Side-chain swaps in a nanobody against a PIN domain-containing protein

The site on this PIN domain-containing protein from Actinomycetota poses a mixed chemical problem. Its helices present leucines and valines beside polar and acidic groups, so a binder must cover hydrocarbon without burying a charge that has no partner. All structures and outcomes here are computed, and none is confirmed by experiment.

Target sequence: MAVKAKTRAFVDSNVIFSGLYSDKGPPGTVLEQAVEGRYTMVVSRQVLDEVVRTVAEKLPGALPLLQTLLLNLPLEVCGDPDTRDVVAWSKIVGEDDAPLAAAAAAAQVDLFVSGDNHFLTAAAAAEKRGLRIVSPTGFLASGY

Starting nanobody sequence: EVQLVESGGGLVQAGGSLRLSCVASGIILSRKGMAWYRQPPGNERDWVATILYTLIGYADSVKGRFTVSRDNAKNTLYLQMNSLEPEDTATYYCWDFRIDIWGQGTLVTVSS

Backbone model:
């Protein structure tokens, strides 16, 4: 009898930043549920680099909060995307967003959580290639 | 009006203990990211410890000696400091990044 695997959700840097910036609204709840162990948070090295850079630039006082999150949460850090996958994904989500989509798809995550309208607009096309893109609100409402 | 008020500092011998308190008014501390910082005399403010949801992080220099806790009923953040050393001498501040306000702090002096 198989044990059902915990949901693996790729979380975009903007969701992490927004969750640290405010305890109000869905991004904060997405972070809290990862801390509670309700799902496995998956990130790529690009997400980690982007969130560190953004916090250092826009919210430097929160760097210890980010450090505490990243060092103490059992994150799954997925590999860098293959160049061919990035090219393919650029046709769906655009050049700037393709590396994140490609990394998430290669990691075979259950969901890709982003507040970025560029990703959300592409959700139908991405789903046909096996990447389910949801907003933080949609993620929480889905129950996984 | 939002205020963070630190207390519990004082003079203590090396090896001793102190418990600092940070009482918040005008804001609810539960589930918020909070931190303790300290400013040694003549130096810059250094990060000491962070609490975020149930996660707690410590600076290497205090790990194993200091413990952060939160009492939501009293809207109070605590810093328990054990095995104090002269290099722990500093004014200690609690802080919430979103209000970007520092109180006057509470002075801890550790004599050798």
């Amino acid at each position: 009898m198989a044990v059902k695997a915990k949901t693996r959700a790729f979380v975009d840097s903007n969701v992490i930043f927004s969750g640290l910036y405010s305890d109000k609204g869905p991004p904060g709840t997405v972070l809290e549920q990862a801390v509670e162990g309700r799902y496995t948070m998956v990130v790529s090295r690009q997400v980690l680099d982007e969130v560190v850079r953004t916090v250092a630039e826009k919210l430097p006082g929160a760097l210890p909060l980010l450090q505490t999150l990243l060092l103490n949460l059992p994150l799954e850090v997925c590999g860098d995307p293959d160049t061919r996958d990035v090219v393919a994904w650029s046709k769906i989500v655009g050049e700037d967003d393709a590396p994140l989509a490609a990394a998430a798809a290669a990691a075979q995550v259950d969901l890709f959580v982003s507040g970025d309208n560029h990703f959300l607009t592409a959700a139908a096309a991405a789903e046909k290639r096996g990447l389910r893109i949801v907003s933080p609100t949609g993620f929480l409402a889905s129950g996984y | 009006e939002v205020q963070l008020v630190e207390s519990g500092g004082g003079l203590v011998q090396a090896g001793g203990s102190l418990r600092l308190s940070c009482v918040a008014s005008g804001i609810i501390l539960s589930r918020k990211g909070m931190a303790w910082y300290r400013q040694p005399p003549g130096n810059e403010r250094d990060w000491v410890a962070t609490i975020l949801y149930t996660l707690i992080g410590y600076a290497d220099s205090v790990k194993g000696r200091f413990t952060v806790s939160r009492d939501n009923a009293k809207n109070t953040l605590y810093l328990q400091m054990n095995s104090l050393e002269p290099e722990d001498t500093a004014t200690y501040y609690c802080w919430d990044f979103r209000i970007d306000i520092w109180g006057q702090g509470t002075l801890v002096t550790v004599s050798s």

Residues are numbered sequentially along each chain, without an antibody numbering scheme. Every swap is in the binder, and each mutant is compared with the template, the best design up to that point. Initially, the binder's CDR2 loop lies against target L31, V35, L65 and L69, CDR3 reaches target D23 and the stretch from L59 to L65, and CDR1 meets target D23 and E32.

For T50Q/L55Y/W95N, predicted binding deteriorates sharply. In the template, CDR2 residue T50 rests on target L65 and T68, its neighbour L55 on target V35, L69 and N72, and CDR3 residue W95 on target G61. The mutant has no reliable pose. Added polarity or bulk may disturb this largely nonpolar patch, but the swaps cannot be separated.

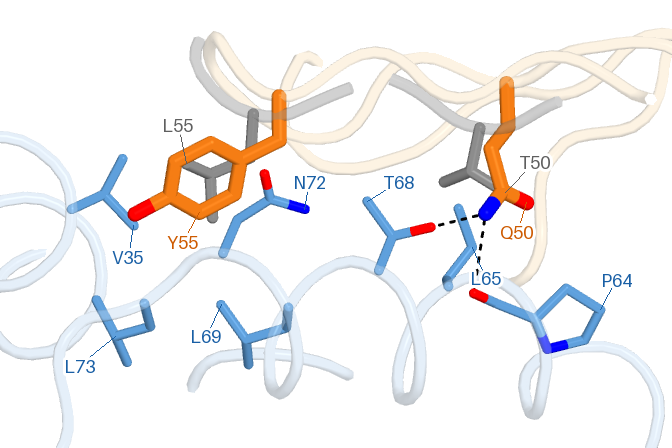
L55Y and T50Q near target V35, L65, T68 and L69, with old side chains gray, new ones orange and target residues blue. In every panel, a dashed line is a polar contact in that particular model; the text goes by what most predictions agree on, which may be fewer bonds.

With G33L/I56L/R98K, modelled target engagement is reduced. In CDR1, L33 reaches target L20, L65 and L69, where glycine only grazed L65. Binder position 56 loses its faint contact with target T68 and N72, and K98 lies against target Y21, giving up arginine's salt bridge to D23. Framework Y37 gains a hydrogen bond to the target G61 backbone, while binder T50 leaves T68. The losses apparently outweigh the new packing.

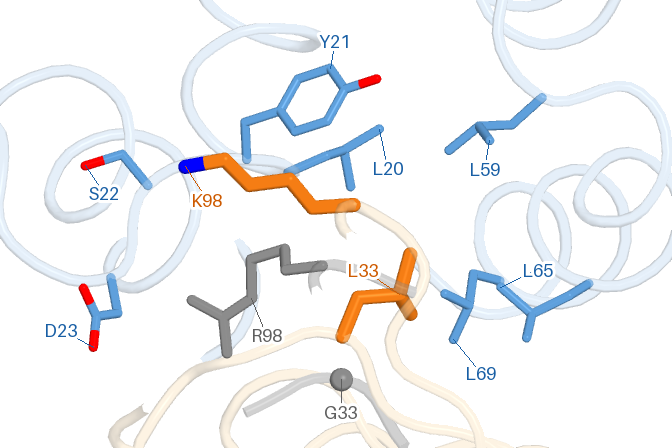
R98K and G33L near target L20, Y21, D23, L65 and L69.

Binding under K32I/L55S/G57A is predicted to be severely impaired. No dependable pose remains. The swaps remove a positive charge beside target D23, shrink the leucine covering target V35 and L69, and add a methyl group near target T68 and N72. Any of these could contribute.

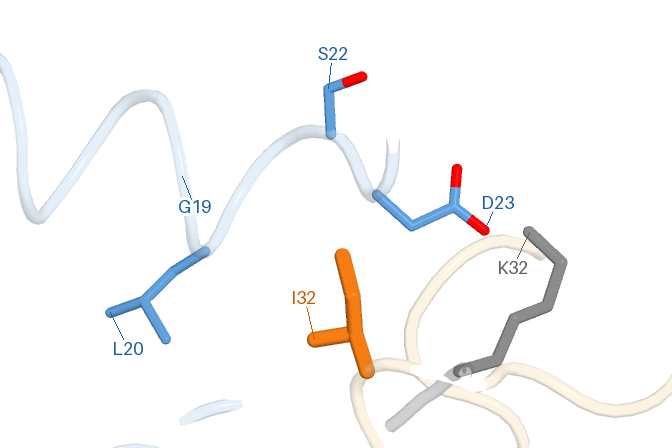
K32I near target G19, L20, S22 and D23.

K32R/D100N probably makes a better binder, according to the prediction. Binder K32 simply rests against target D23, whereas R32 also forms a salt bridge, plausibly because its longer, forked side chain reaches the carboxylate more easily. CDR3 position 100 has no consistent target contact before or after, although removing its negative charge might also help. Both swaps enter the template.

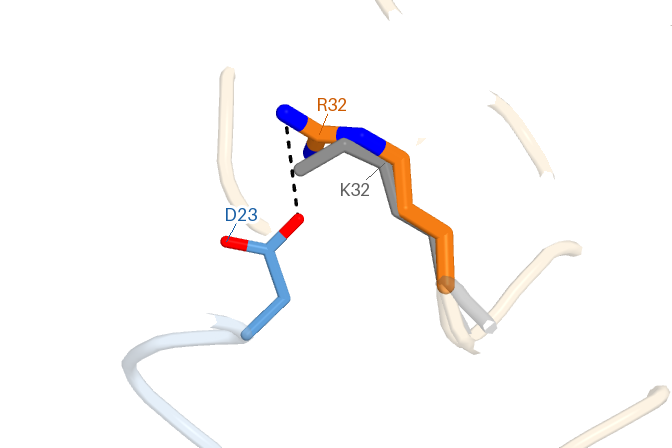
K32R beside target D23.

Under G57V/F97L/R98I, the computed interaction is strongly disfavoured. The template's F97 spreads over target L59, G61, A62 and L65, and its R98 pairs with target D23. The mutant trims the first, neutralises the second and enlarges the glycine beside target T68. It settles into no clear pose, so its contacts cannot be assessed.

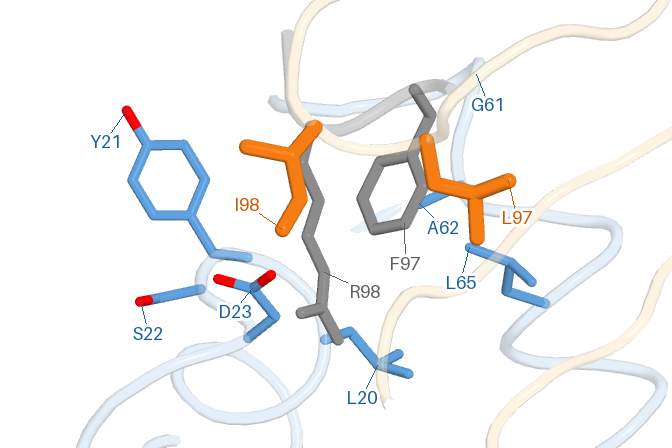
F97L and R98I laid onto the template's pose, near target Y21, D23, A62 and L65.

For G57V/R98I, which retains F97, predicted binding again falls steeply. Binder V57 now touches target T68 and N72, and I98 trades the D23 salt bridge for target L20, Y21 and L59. Binder R31 gains target D23 and T29, and binder Y53 bonds to the G19 backbone. However, binder W47, L55 and F97 lose target P64, V35 and L59, respectively, which suggests that the nonpolar face sits less well.

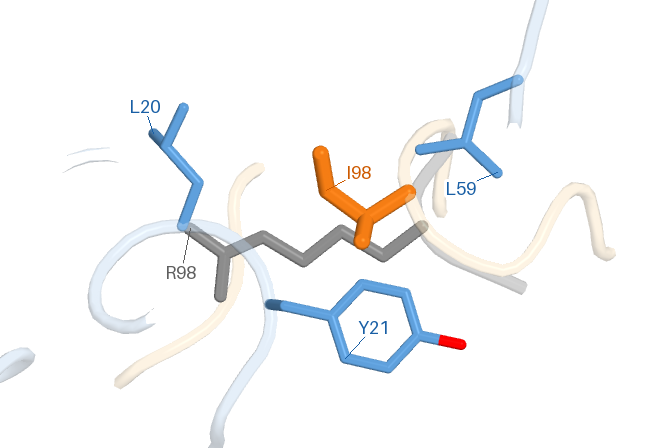
R98I near target L20, Y21 and L59, with the old binder laid onto the new pose.

With G33L/F97L/R98I, modelled engagement is greatly reduced. The mutant adds bulk beside target L65 while giving up both the aromatic ring on that residue and a salt bridge to target D23. Its placement is too uncertain to reveal new contacts.

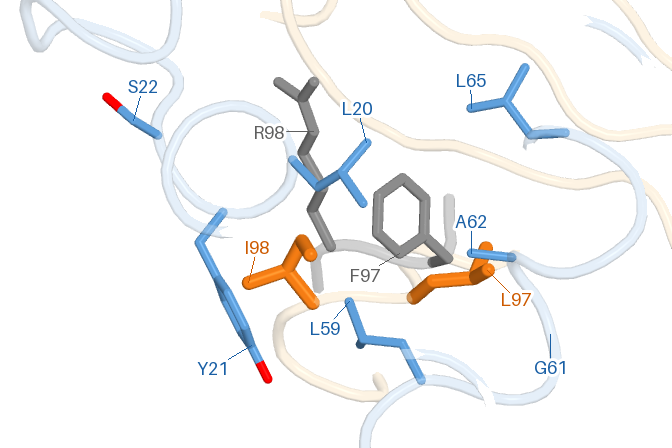
F97L and R98I near target L20, Y21, L59 and L65.

Binding under F97L/R98I alone is predicted to be impaired, though less severely. Binder L97 keeps target L65 but moves from L59, G61 and A62 to L20 and Y21. Binder I98 lines target Y21, S22 and D23 without a salt bridge. Binder Y37 and T50 gain hydrogen bonds to the target G61 backbone and T68, evidently too little to compensate. The earlier mutants imply that adding either G57V or G33L harms this pair further.

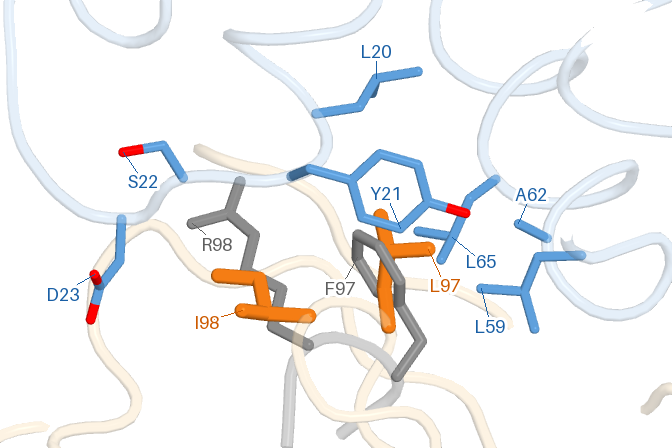
F97L and R98I near target L20, Y21, D23, A62 and L65.

G33L/R98I is probably a much worse binder, by the same computation. Even with binder F97 retained, no credible pose emerges. A leucine beside target L65 and an isoleucine replacing a partner of target D23 are not accommodated in this background, and the contacts cannot show why.

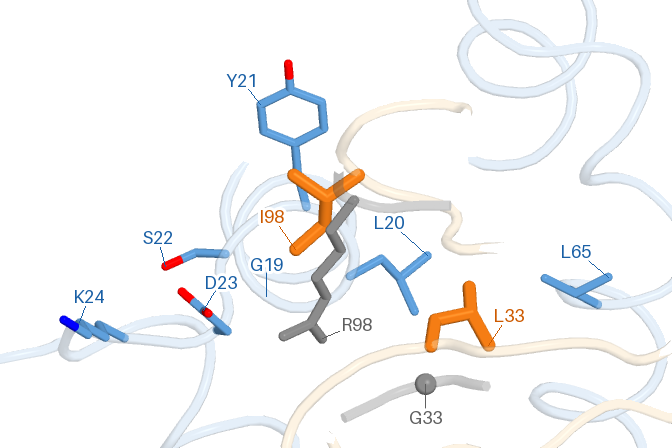
R98I and G33L near target Y21, S22, D23 and L65.

Under Y53L/R98T, the interaction is expected to be heavily disfavoured. In CDR2, Y53 hydrogen-bonds to the target G28 backbone and lies across target L31, E32 and V35. Leucine cannot make that bond, and threonine cannot replace arginine's charge near target D23. Either loss could explain why the pose is unresolved.

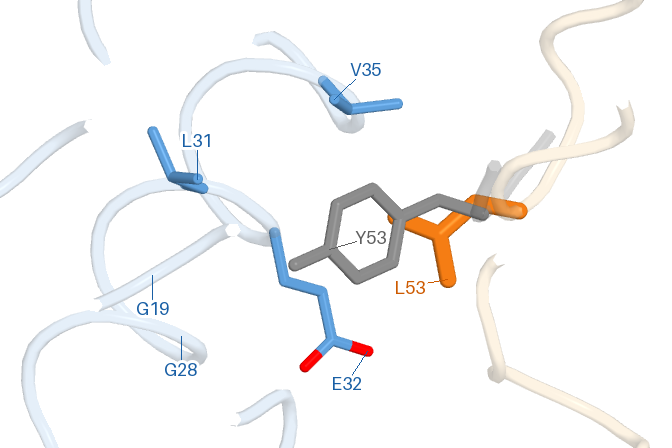
Y53L near target G28, L31, E32 and V35.

For R31N/L55F/R98K, predicted binding deteriorates greatly. Asparagine cannot keep binder R31's salt bridge to target E32, phenylalanine needs more room against target V35 and L69, and lysine alters the pairing with target D23. With no trustworthy pose, these explanations remain tentative.

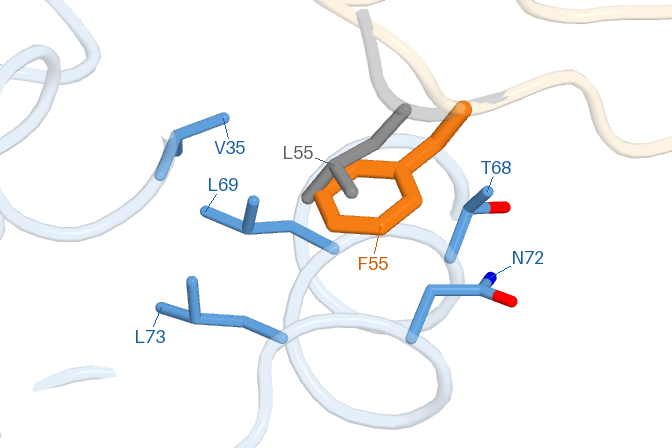
L55F near target V35, L69, N72 and L73.

With G33F/R98F, computed engagement is far below the template's. Binder F33 lies on target L65, and F98 runs along target Y21, S22 and D23 at the cost of a salt bridge. Both rings find a surface, so these contacts do not explain the size of the drop.

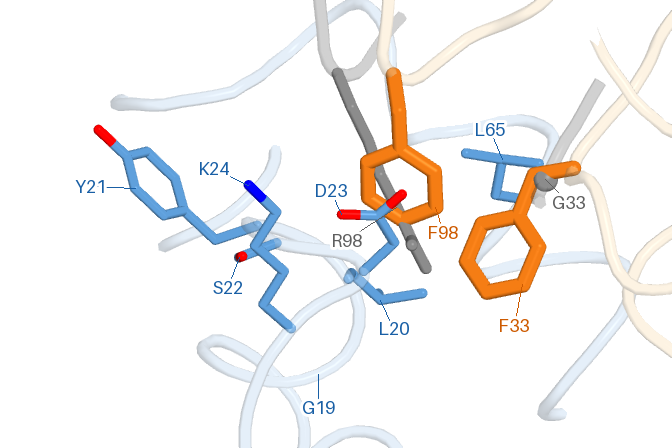
R98F and G33F near target Y21, S22, D23 and L65.

Binding under G33L/I56Q/R98I is predicted to be improved. Binder L33 covers target L65 and L69, and I98 lines target Y21, S22 and D23, leaving the D23 salt bridge to binder R32. Where isoleucine only brushed the target, Q56 hydrogen-bonds through its backbone to target N72.

The pose also shifts. Binder R31 gains target D23 and a hydrogen bond to T29, and binder Y37 bonds to the G61 backbone. Binder L52 leaves target L69, while F97 leaves target A62 and L65 and now contacts L20, Y21, V55 and L59. Because G33L/R98I alone fares far worse, I56Q makes the difference in this combination. Its bond uses the backbone, so the glutamine may act indirectly, by letting CDR2 settle differently. All three swaps join the template.

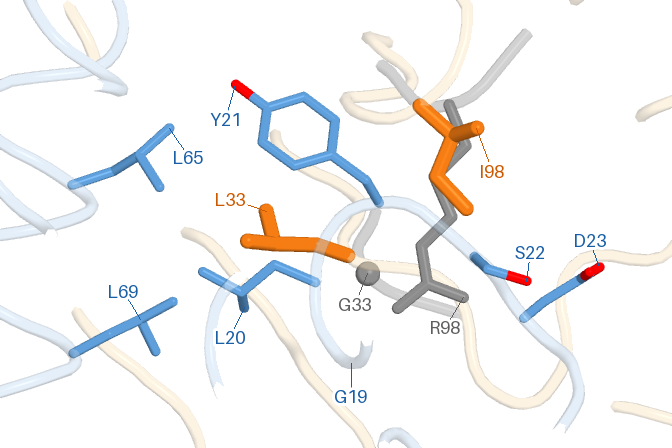
R98I and G33L near target Y21, S22, D23, L65 and L69.

F97D/N100S is modelled as a probably much weaker binder. In the current template, F97 sits among target L20, Y21, V55 and L59, and N100 also touches L59. No firm pose survives the swaps. Burying a carboxylate among nonpolar side chains is the likely cost, although the serine may contribute.

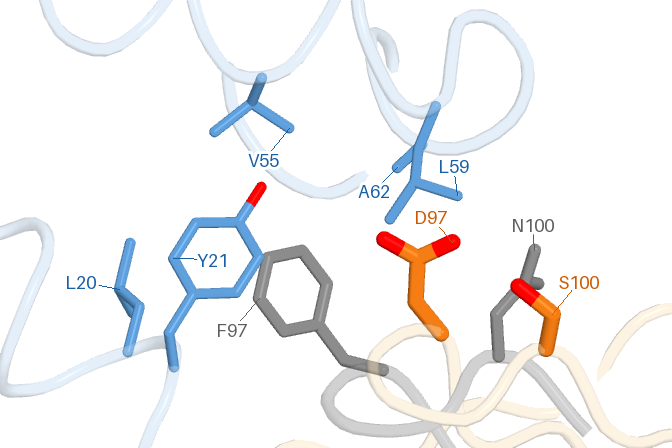
F97D and N100S laid onto the template's pose, near target L20, Y21, V55 and L59.

Under Y53D/G57S/N100H, the predicted interaction is strongly disfavoured. Aspartate removes the ring covering target L31 and V35 and could repel target E32. Serine adds bulk near target T68, L69 and N72, and histidine does so beside target L59. The mutant cannot be placed with confidence, and no swap is isolated.

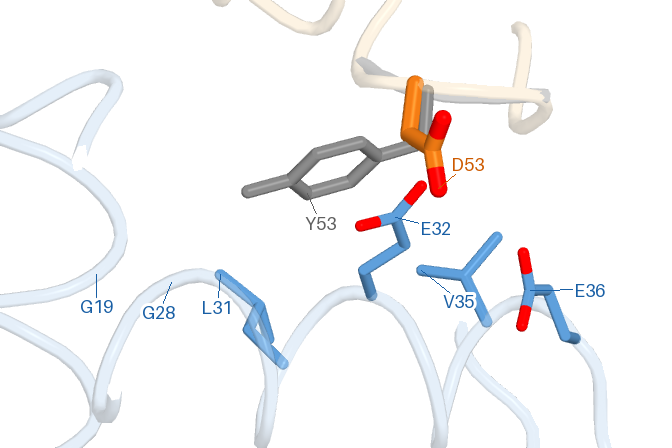
Y53D laid onto the template's pose, near target G28, L31, E32 and V35.

For R31N/L52P, predicted binding drops sharply. Binder R31 now ties together the target D23 backbone, T29 and E32, a span that short, neutral asparagine is unlikely to cover. Binder L52 only skims target L20, L31 and V35, but proline could distort CDR2. No stable pose is found.

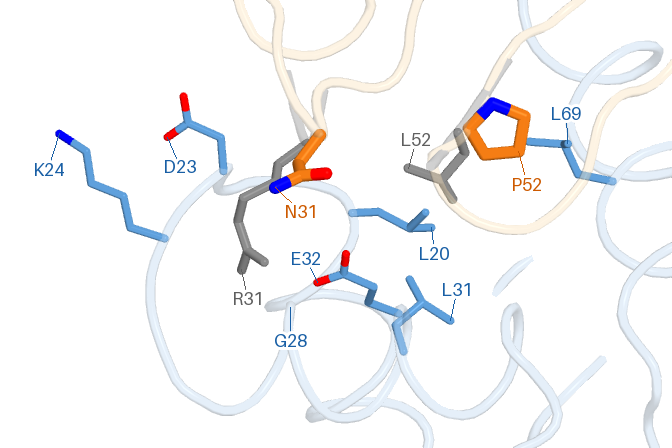
R31N and L52P laid onto the template's pose, near target D23, L31 and E32.

The best design overall carries K32R/G33L/I56Q/R98I/D100N. It is predicted to bind far better than the starting nanobody, with a confidently modelled interface.

Final sequence: EVQLVESGGGLVQAGGSLRLSCVASGIILSRRLMAWYRQPPGNERDWVATILYTLQGYADSVKGRFTVSRDNAKNTLYLQMNSLEPEDTATYYCWDFIINIWGQGTLVTVSS

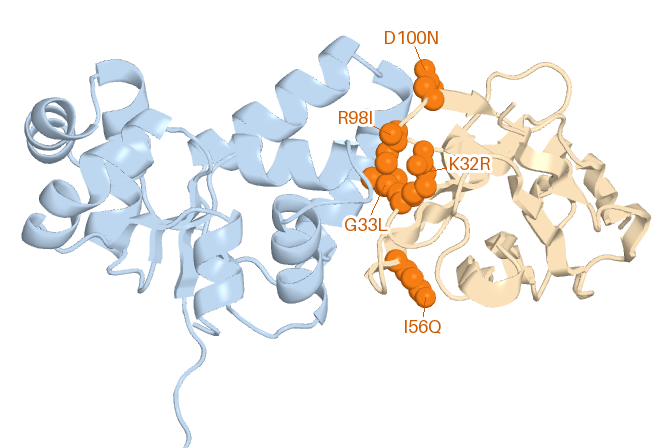
The final complex, with the target pale blue, the binder pale orange and side chains that differ from the start as orange spheres.

The predictions favour a binder with a nonpolar centre and charged or hydrogen-bonding groups around it. Arginines at binder positions 31 and 32 pair with target E32 and D23. Binder Y53 supplies a ring for target L31 and V35 and a hydrogen bond to the G28 backbone, while L55 covers target V35, L69 and L73. Binder F97 fills the patch formed by target L20, Y21, V55 and L59. Binder Y37, W47, T50 and W95 surround target L65. Leucine at binder position 33 and isoleucine at 98 extend the packing, but are favoured only together with Q56, near target N72.

The predictions argue against acidic residues at binder positions 53 and 97, against enlarging G57, and against replacing R31, Y53, L55 or F97. These warnings all come from combined swaps, so they apply most firmly to the combinations tested. Added nonpolar contact alone does not ensure better predicted binding, and a swap is best judged together with the others that accompany it.